Biochemist: A tryptophan on a helix stands out at this site on the target, a thioesterase family protein.

The target sequence is: MYHEIAISLRVRYSETDQMGIVYYANYLTWFEIGRTEYCRALGIPYTKWEEEGVLLPVVEASCRYLSPARYDDNLTVTTWVEEIKVSSMRFGYRIEREEDKKTLAEGTTRHAFVDKEGKLLRRKHPFYLWIQKLIEEK

The starting antibody Fv is: VH: QITLKESGPTLVKPTQTLTLTCTFSGFTLNAMPIGVSWIRQPPGKALEWLASIFSRDVKSYNPSLKSRLTVTKDTSKNQVVLTMTNMDPVDTATYYCARQDKFYLDYWGQGTLVTVSS VL: DIQMTQSPSSLSTSVGDRVTITCRASQDIYFVLAWYQQKPGKAPKLLIYDRSKLQSGVASRFSGSGSGTDFTFTISSLQPEDVATYFCQQAADGVITFGQGTKLEIK

Backbone model:
Amino acid sequence: MYHEIAISLRVRYSETDQMGIVYYANYLTWFEIGRTEYCRALGIPYTKWEEEGVLLPVVEASCRYLSPARYDDNLTVTTWVEEIKVSSMRFGYRIEREEDKKTLAEGTTRHAFVDKEGKLLRRKHPFYLWIQKLIEEK
Amino acid sequence: QITLKESGPTLVKPTQTLTLTCTFSGFTLNAMPIGVSWIRQPPGKALEWLASIFSRDVKSYNPSLKSRLTVTKDTSKNQVVLTMTNMDPVDTATYYCARQDKFYLDYWGQGTLVTVSS
Amino acid sequence: DIQMTQSPSSLSTSVGDRVTITCRASQDIYFVLAWYQQKPGKAPKLLIYDRSKLQSGVASRFSGSGSGTDFTFTISSLQPEDVATYFCQQAADGVITFGQGTKLEIK
Repeated sequence: MYHEIAISLRVRYSETDQMGIVYYANYLTWFEIGRTEYCRALGIPYTKWEEEGVLLPVVEASCRYLSPARYDDNLTVTTWVEEIKVSSMRFGYRIEREEDKKTLAEGTTRHAFVDKEGKLLRRKHPFYLWIQKLIEEK
Repeated sequence: QITLKESGPTLVKPTQTLTLTCTFSGFTLNAMPIGVSWIRQPPGKALEWLASIFSRDVKSYNPSLKSRLTVTKDTSKNQVVLTMTNMDPVDTATYYCARQDKFYLDYWGQGTLVTVSS
Repeated sequence: DIQMTQSPSSLSTSVGDRVTITCRASQDIYFVLAWYQQKPGKAPKLLIYDRSKLQSGVASRFSGSGSGTDFTFTISSLQPEDVATYFCQQAADGVITFGQGTKLEIK
């Protein structure tokens, strides 16, 4: 069972097309909000990673669009860590409409751990160990 | 106002099992990154970490003592319990519980001296 | 296991002096280092966390610096109430390890 962090957001007009349907790329922005709040809830906000010279570029992203989000929908974005390795990690996401509990999208992002020069980190760092402890528990 | 207090026996005999309870207030053990830790200090000596417990039963133990230690929690009572088996006179120490915030111990109980003697 | 070695083991100096205590880790602990003050008969008190951040309610004369394996704790101007034993602590590997302590006294 994953340690999940859920946040709520409301779809903005600027995120939609003429038909009031959310443009597909905005789901990736919602994923980013989700993982940002995930790290904050664990007490290791992304700004702390950056201060310590650990950067998290996205190297893969996927999103499966099951039903459209619409202007003014209330959404729950649920985030968890699916996998963590010494040099990378993968987040999982689920987006649900609050009114009807319908799953609108699901997806993943994979991130490399790099230093400020862009070199891959190949040693365990405290953020890796903190998260690994969490995802190894049942 | 955050407080923690250790309770349990102050005298145990060699080979017995020590059970200590930490009762705390001013915070709950419901979400990361907050946990409760046990630390001991033999008279005049350095601090030695024993165990930590976080929400969802995330636990960690001092590797050199792991076979003797168990930490559990009762979130509804704001209590954490440490059990240490096969006590020996070298285990005589002041035992503290403390709130752990991520990596660090920001609030401590006053400690309880446990003497292991026949 | 990560070992933490403090230097010096004891120090005697005068009110108003600058005090420096060092802590060395046996391997890279990144930022995950704290400093505690312990007065006789009392529980330790957290002073510095994340190597250099001052805990709330702690006097500004206390500071920390360093990175990697070498860390420094400084009292800019020693006060009488600073007589205590000081401990460093790491947790970079999921195990909490304390230094052996530095006993600070006033001449």

Numbering runs sequentially along each chain, with no antibody scheme. How do the partners meet?

Structural biologist: Every structure and binding effect here is computed, and none is measured. Heavy-chain Met32, Pro33 and Phe54 gather around that tryptophan, target Trp130. Light-chain CDR-L1 covers target Pro126, while CDR-L2 forms salt bridges with target Lys48, Glu51 and Glu52.

Biochemist: Each design is built on and compared with the best so far, the incumbent. What does heavy-chain M32N+V58I do?

Structural biologist: It gives a better predicted binder, which becomes the incumbent. In CDR-H1, Met32 lies against target Leu42 and Trp130, whereas Asn32 meets Leu134. In CDR-H2, Ile58 keeps valine's contact with target Lys133. The pose shifts, bringing heavy-chain Phe103 onto target Leu129 and light-chain Gln27 into a hydrogen bond with target Arg123. The gain may reflect that rearrangement more than either side chain.

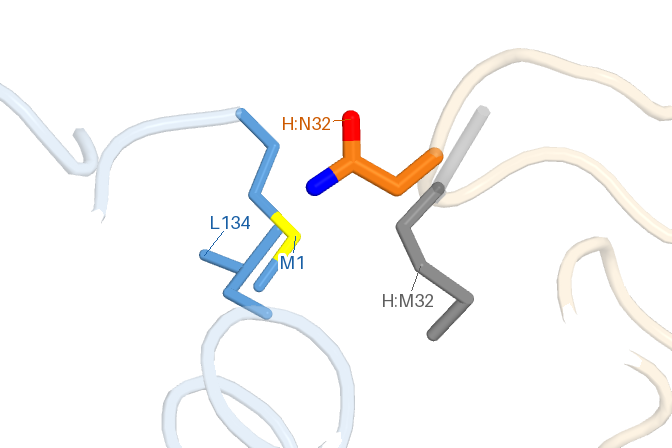
Heavy-chain M32N with the old binder laid onto the new pose: old side chain gray, new one orange, target Met1 and Leu134 blue. These views use one predicted model apiece and draw its polar contacts as dashes; the text follows the consensus of the predictions, so the two can differ.

Biochemist: What about heavy-chain I58L + light-chain Y30I?

Structural biologist: That is a far poorer predicted binder, with no reliable pose. In the incumbent, heavy-chain Ile58 touches target Lys133, and light-chain Tyr30 spreads over target Val54, His125 and Pro126. Isoleucine may not replace a broad ring, though the leucine could also contribute.

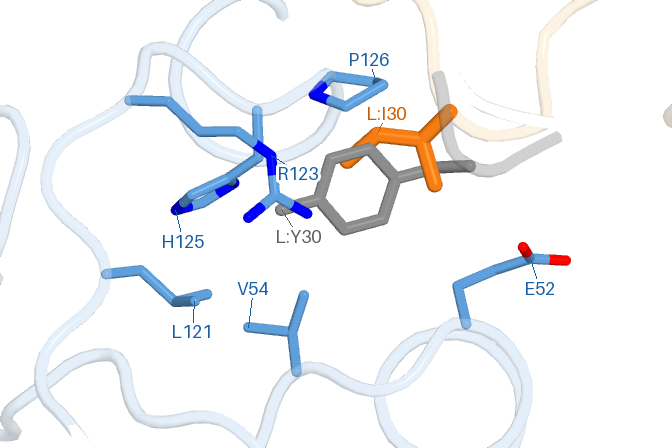
Light-chain Y30I, with target residues including Val54, His125 and Pro126.

Biochemist: And heavy-chain N32M+P33A?

Structural biologist: The pair is computed to be strongly favorable and is carried forward alongside Ile58. Where Asn32 reaches only target Leu134, methionine also contacts His3, Ala41 and Leu42. Heavy-chain Pro33 has no consistent partner, and Ala33 only grazes the surface. The pose moves again, returning heavy-chain Phe54 to target Trp130 and heavy-chain Arg56 to target His3. Removing proline may let the loop seat methionine in this largely hydrophobic patch, but the replacements are not separated.

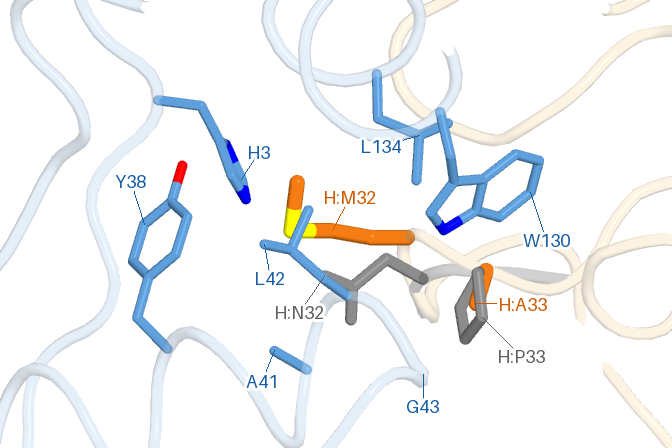
Heavy-chain N32M+P33A near target His3, Leu42, Trp130 and Leu134, with the old binder laid onto the new pose.

Biochemist: How does heavy-chain M32L+R56N fare?

Structural biologist: It is a much poorer predicted binder. Leucine keeps most of methionine's contacts but misses target Ala41. Asn56 preserves arginine's hydrogen bond to the backbone of target Leu134, yet neither packs against nor hydrogen-bonds to His3. Shorter reach at either position could account for the loss.

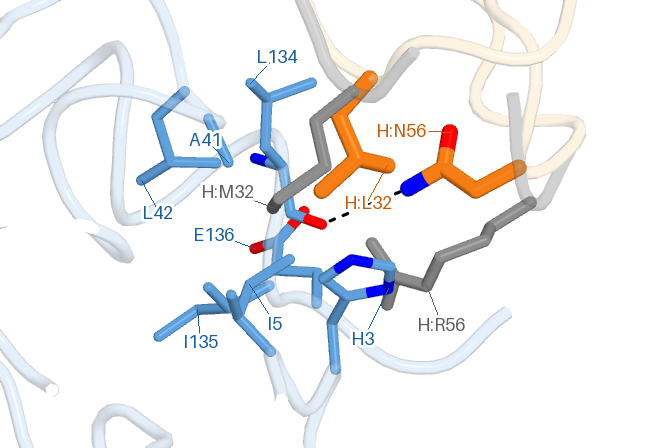
Heavy-chain M32L+R56N beside target His3, Ala41, Leu42 and Leu134.

Biochemist: What happens with heavy-chain K102W + light-chain R51N?

Structural biologist: The combination is computed to be very unfavorable, and its placement is uncertain. The incumbent's Lys102, in CDR-H3, rests on target Gly43 and Trp130, where a bulky indole might not fit. Meanwhile, neutral asparagine cannot reproduce the salt bridge from light-chain Arg51 to target Glu52.

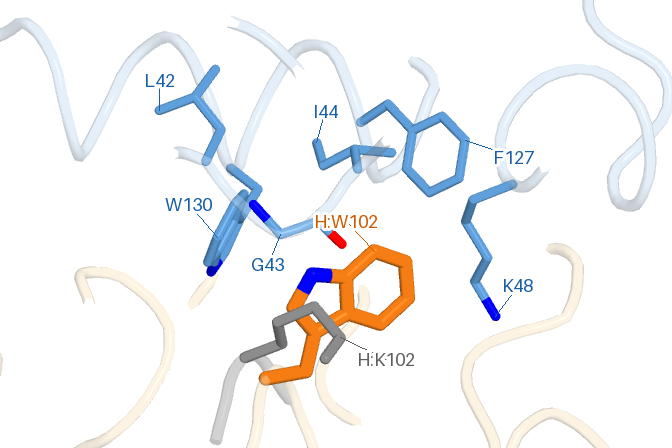
Heavy-chain K102W near target Leu42, Gly43 and Trp130.

Biochemist: And light-chain F31Y+D50N?

Structural biologist: A far poorer predicted binder results, without a dependable pose. Light-chain Phe31 sits against target Lys48, Glu52 and Phe127, and light-chain Asp50 pairs with that same lysine. The amide keeps aspartate's shape but loses its charge, while tyrosine adds a hydroxyl that needs room and a partner. Either might matter.

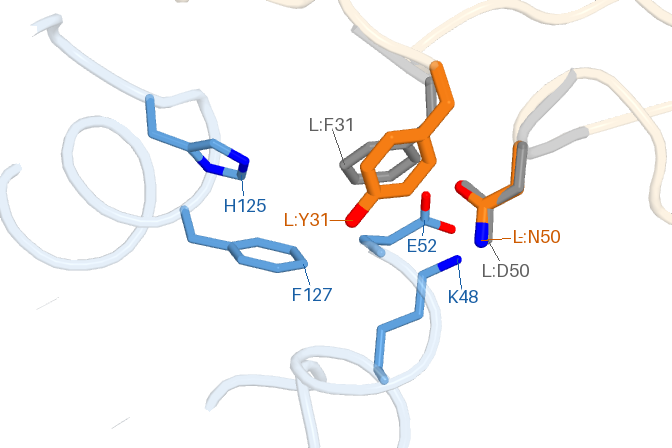
Light-chain F31Y+D50N laid onto the earlier pose, with target Lys48, Glu52, His125 and Phe127.

Biochemist: What does heavy-chain R56W+S60D give?

Structural biologist: It is computed to be highly unfavorable. Tryptophan still leans on target His3 but lacks arginine's hydrogen bonds to that residue and the Leu134 backbone. Further along CDR-H2, Asp60 turns serine's hydrogen bond with target Lys133 into a salt bridge. That looks complementary, so I suspect the tryptophan.

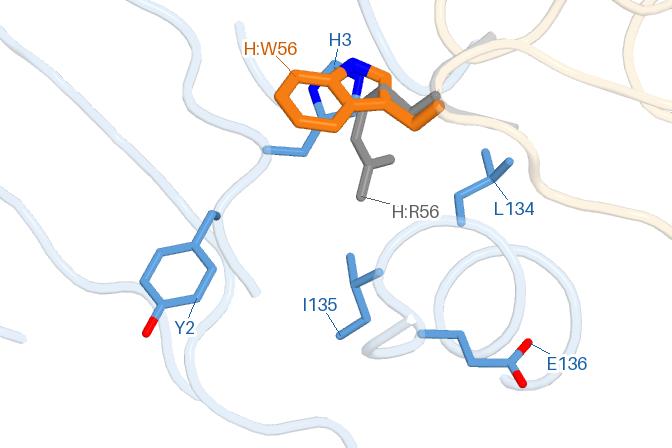
Heavy-chain R56W beside target His3, Leu134 and Glu136.

Biochemist: How about heavy-chain S60Q + light-chain F31Y?

Structural biologist: This design is a much poorer predicted binder. Glutamine gives up serine's hydrogen bond and merely brushes target Lys133, while tyrosine keeps phenylalanine's partners. Elsewhere, heavy-chain Met32 loses target Ala41, and heavy-chain Arg56 loses its bond to the target backbone. These modest changes do not fully explain so large a drop.

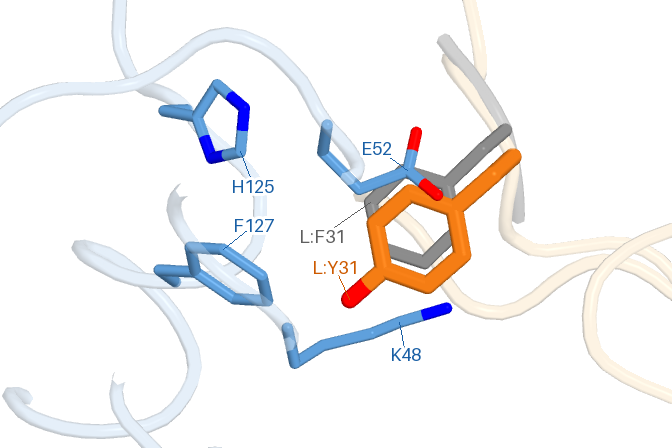
Light-chain F31Y among target Lys48, Glu52, His125 and Phe127.

Biochemist: And heavy-chain R56E + light-chain V32Y?

Structural biologist: Together they are computed to be strongly unfavorable, leaving no trustworthy pose. Glutamate reverses the charge of heavy-chain Arg56 and cannot donate its hydrogen bonds. Light-chain Val32 sits against target Pro126, where the larger tyrosine might crowd the interface.

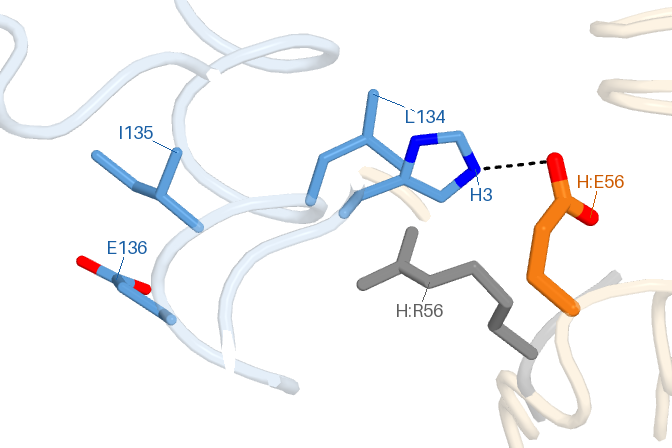
Heavy-chain R56E with target His3, Leu134, Ile135 and Glu136.

Biochemist: Where does heavy-chain S60R + light-chain R51Y land?

Structural biologist: It is a far poorer predicted binder than the incumbent. Heavy-chain Arg60 puts a positive charge beside target Lys133, replacing serine's hydrogen bond. Light-chain Tyr51 finds no lasting contact, so the salt bridge to target Glu52 disappears. Both plausibly worsen the charge match.

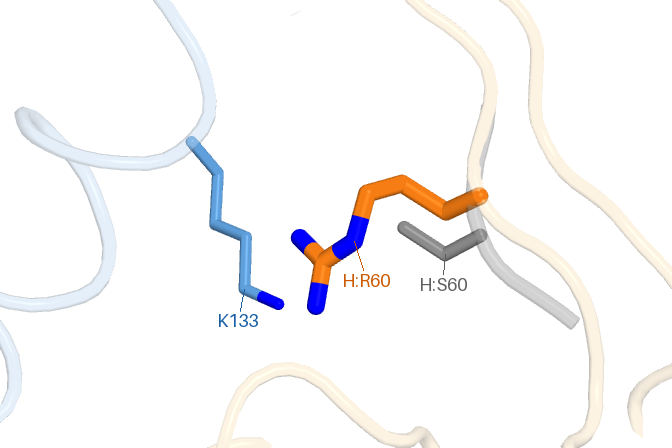
Heavy-chain S60R next to target Lys133.

Biochemist: What about heavy-chain D57E+S60D?

Structural biologist: Predicted binding is essentially unchanged, so the incumbent stays. Either acid at heavy-chain position 57 only skims target Lys138. Asp60 again trades a hydrogen bond for a salt bridge with target Lys133, perhaps gaining little because charged groups must shed water to pair. Its apparent tolerance here points toward R56W as the problem in R56W+S60D.

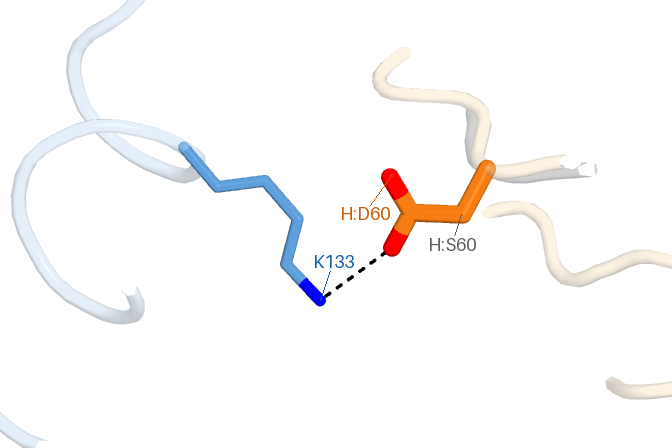
Heavy-chain S60D next to target Lys133.

Biochemist: And heavy-chain R56G + light-chain D50Y?

Structural biologist: That pairing is computed to be very unfavorable. Glycine loses arginine's hydrogen bonds and hardly reaches target His3. Tyrosine lies against target Lys48 but cannot supply aspartate's salt bridge. New contacts elsewhere, including heavy-chain Phe103 with target Phe127, apparently do not compensate.

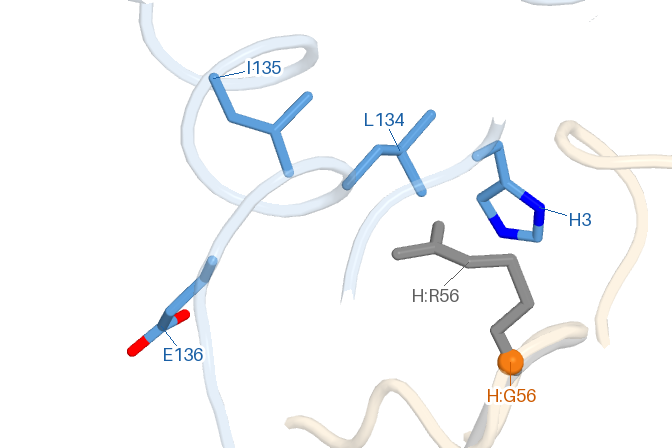
Heavy-chain R56G with target His3, Leu134, Ile135 and Glu136.

Biochemist: How does heavy-chain M32L+K102A compare?

Structural biologist: It is a poorer predicted binder. Leucine again misses target Ala41, and alanine keeps lysine's contact with target Trp130 but not Gly43, so reduced packing may be responsible. The decline is smaller than with M32L+R56N, suggesting that losing arginine contributes there.

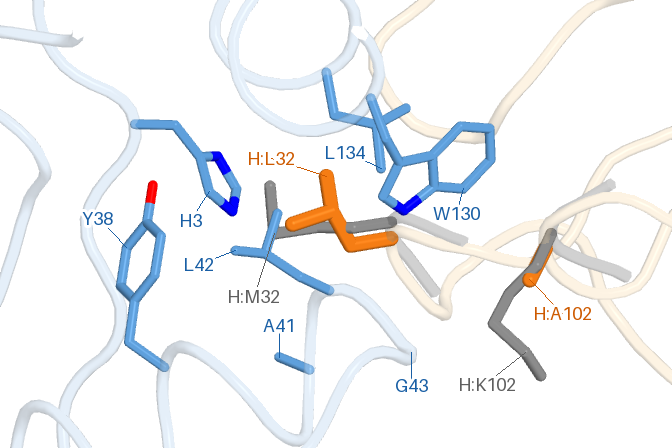
Heavy-chain M32L+K102A near target Ala41, Leu42, Gly43 and Trp130.

Biochemist: What comes of heavy-chain M32Y+F54V?

Structural biologist: These replacements are computed to be highly unfavorable, and no convincing pose emerges. A rigid ring may fit poorly where flexible methionine lies among target His3, Ala41, Leu42 and Leu134. Valine also removes the aromatic surface that heavy-chain Phe54 presents to target Trp130, Lys133 and Leu134.

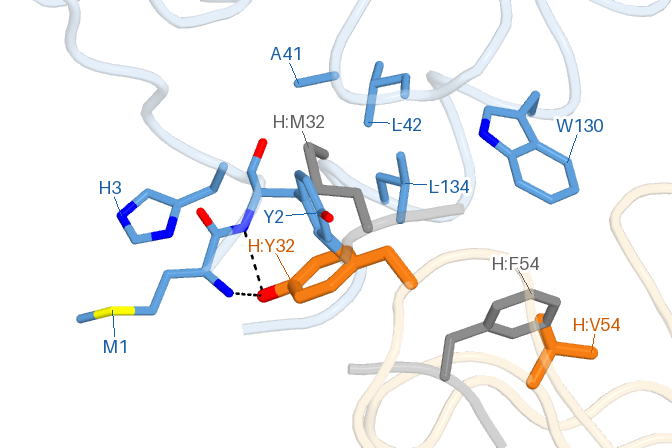
Heavy-chain M32Y+F54V with target His3, Leu42, Trp130 and Leu134.

Biochemist: And heavy-chain R56E + light-chain R51K?

Structural biologist: It is a much poorer predicted binder that cannot be placed with confidence. Lysine keeps the positive charge that pairs with target Glu52, though with different reach and geometry. Glutamate replacing the arginine at target His3 is the more drastic change and the likelier cause, but it is not isolated.

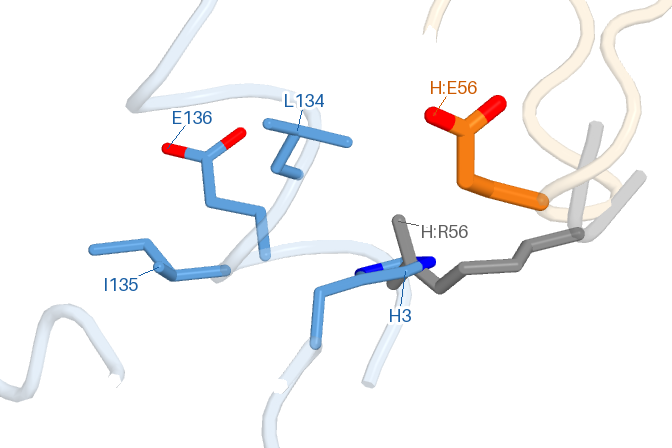
Heavy-chain R56E beside target His3 and Leu134 through Glu136.

Biochemist: What does heavy-chain I58V+K102V do?

Structural biologist: It is computed to be favorable and becomes the incumbent. Val58 keeps target Lys133 and exchanges isoleucine's contact with Glu136 for Leu134. Val102 touches target Gly43 and Trp130 as lysine does, suggesting that a compact nonpolar side chain suffices. Heavy-chain Met32 also gains target Ile5 and Tyr38, and heavy-chain Phe103 gains target Pro126. Neither replacement can take sole credit.

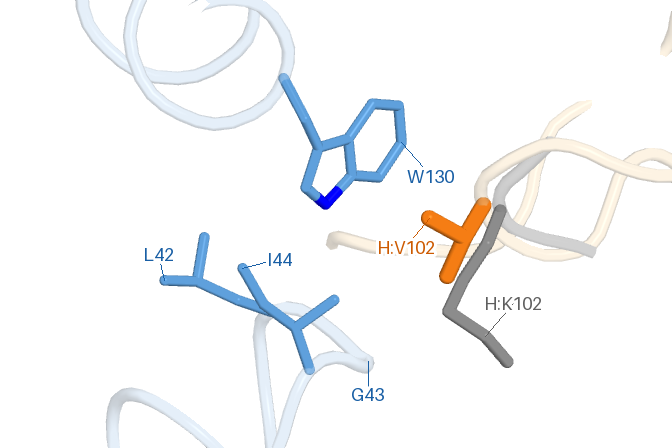
Heavy-chain K102V near target Leu42, Gly43, Ile44 and Trp130.

Biochemist: And heavy-chain M32Q + light-chain D50S?

Structural biologist: That makes a far poorer predicted binder, with a shifted pose. Polar glutamine leaves methionine's hydrophobic patch and only grazes target Arg40. Serine hydrogen-bonds to target Glu52 in place of aspartate's salt bridge with Lys48. Heavy-chain Arg56 also comes off target His3, as though the loss of either anchor lets the Fv slide.

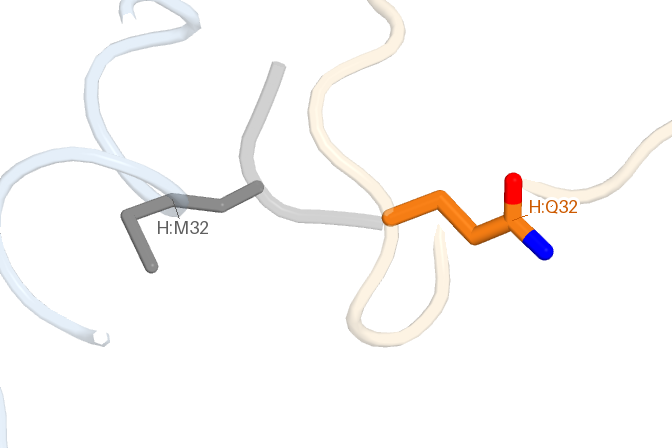
Heavy-chain M32Q with the old binder laid onto the new pose and no target residue near enough to draw.

Biochemist: Which design ranks highest overall?

Structural biologist: The incumbent from heavy-chain I58V+K102V, a far better predicted binder than the start, with a confidently modelled interface. Since heavy-chain positions 32 and 58 return to their starting residues, its net change is heavy-chain P33A+K102V.

Its sequence is: VH: QITLKESGPTLVKPTQTLTLTCTFSGFTLNAMAIGVSWIRQPPGKALEWLASIFSRDVKSYNPSLKSRLTVTKDTSKNQVVLTMTNMDPVDTATYYCARQDVFYLDYWGQGTLVTVSS VL: DIQMTQSPSSLSTSVGDRVTITCRASQDIYFVLAWYQQKPGKAPKLLIYDRSKLQSGVASRFSGSGSGTDFTFTISSLQPEDVATYFCQQAADGVITFGQGTKLEIK

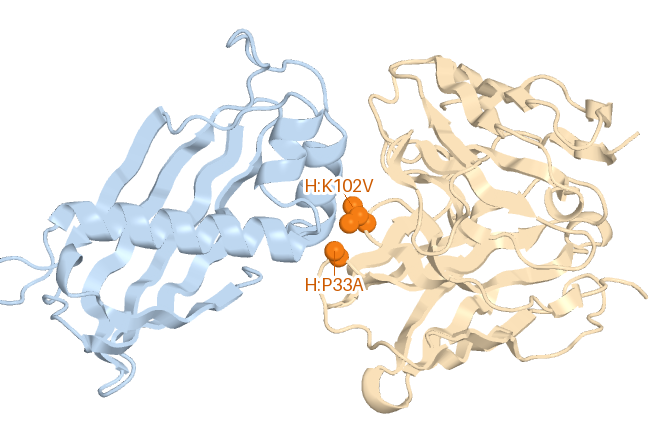
The whole final complex, with the target pale blue, the binder pale orange and side chains differing from the start as orange spheres.

Biochemist: So what does this target want from a binder?

Structural biologist: On the heavy chain, the predictions favor flexible, hydrophobic Met32 beside a small Ala33, reaching the patch around target Tyr38, Leu42 and Leu134. They favor aromatic Phe54 and Phe103 with compact Val102 around target Trp130, Val58 against target Lys133 and Leu134, and a long Arg56 at target His3.

On the light chain, they favor aromatic Tyr30 and Phe31 with small Val32 over target His125 to Phe127. Charges should be complementary: light-chain Asp50, Arg51 and Lys53 face target Lys48, Glu52 and Glu51, respectively.

Because the replacements come in pairs, single-position preferences remain inferences. Still, the predictions argue against removing the charges at light-chain 50 and 51, replacing heavy-chain Arg56, putting bulky rings at heavy-chain 32 or 102, or placing a positive charge beside target Lys133.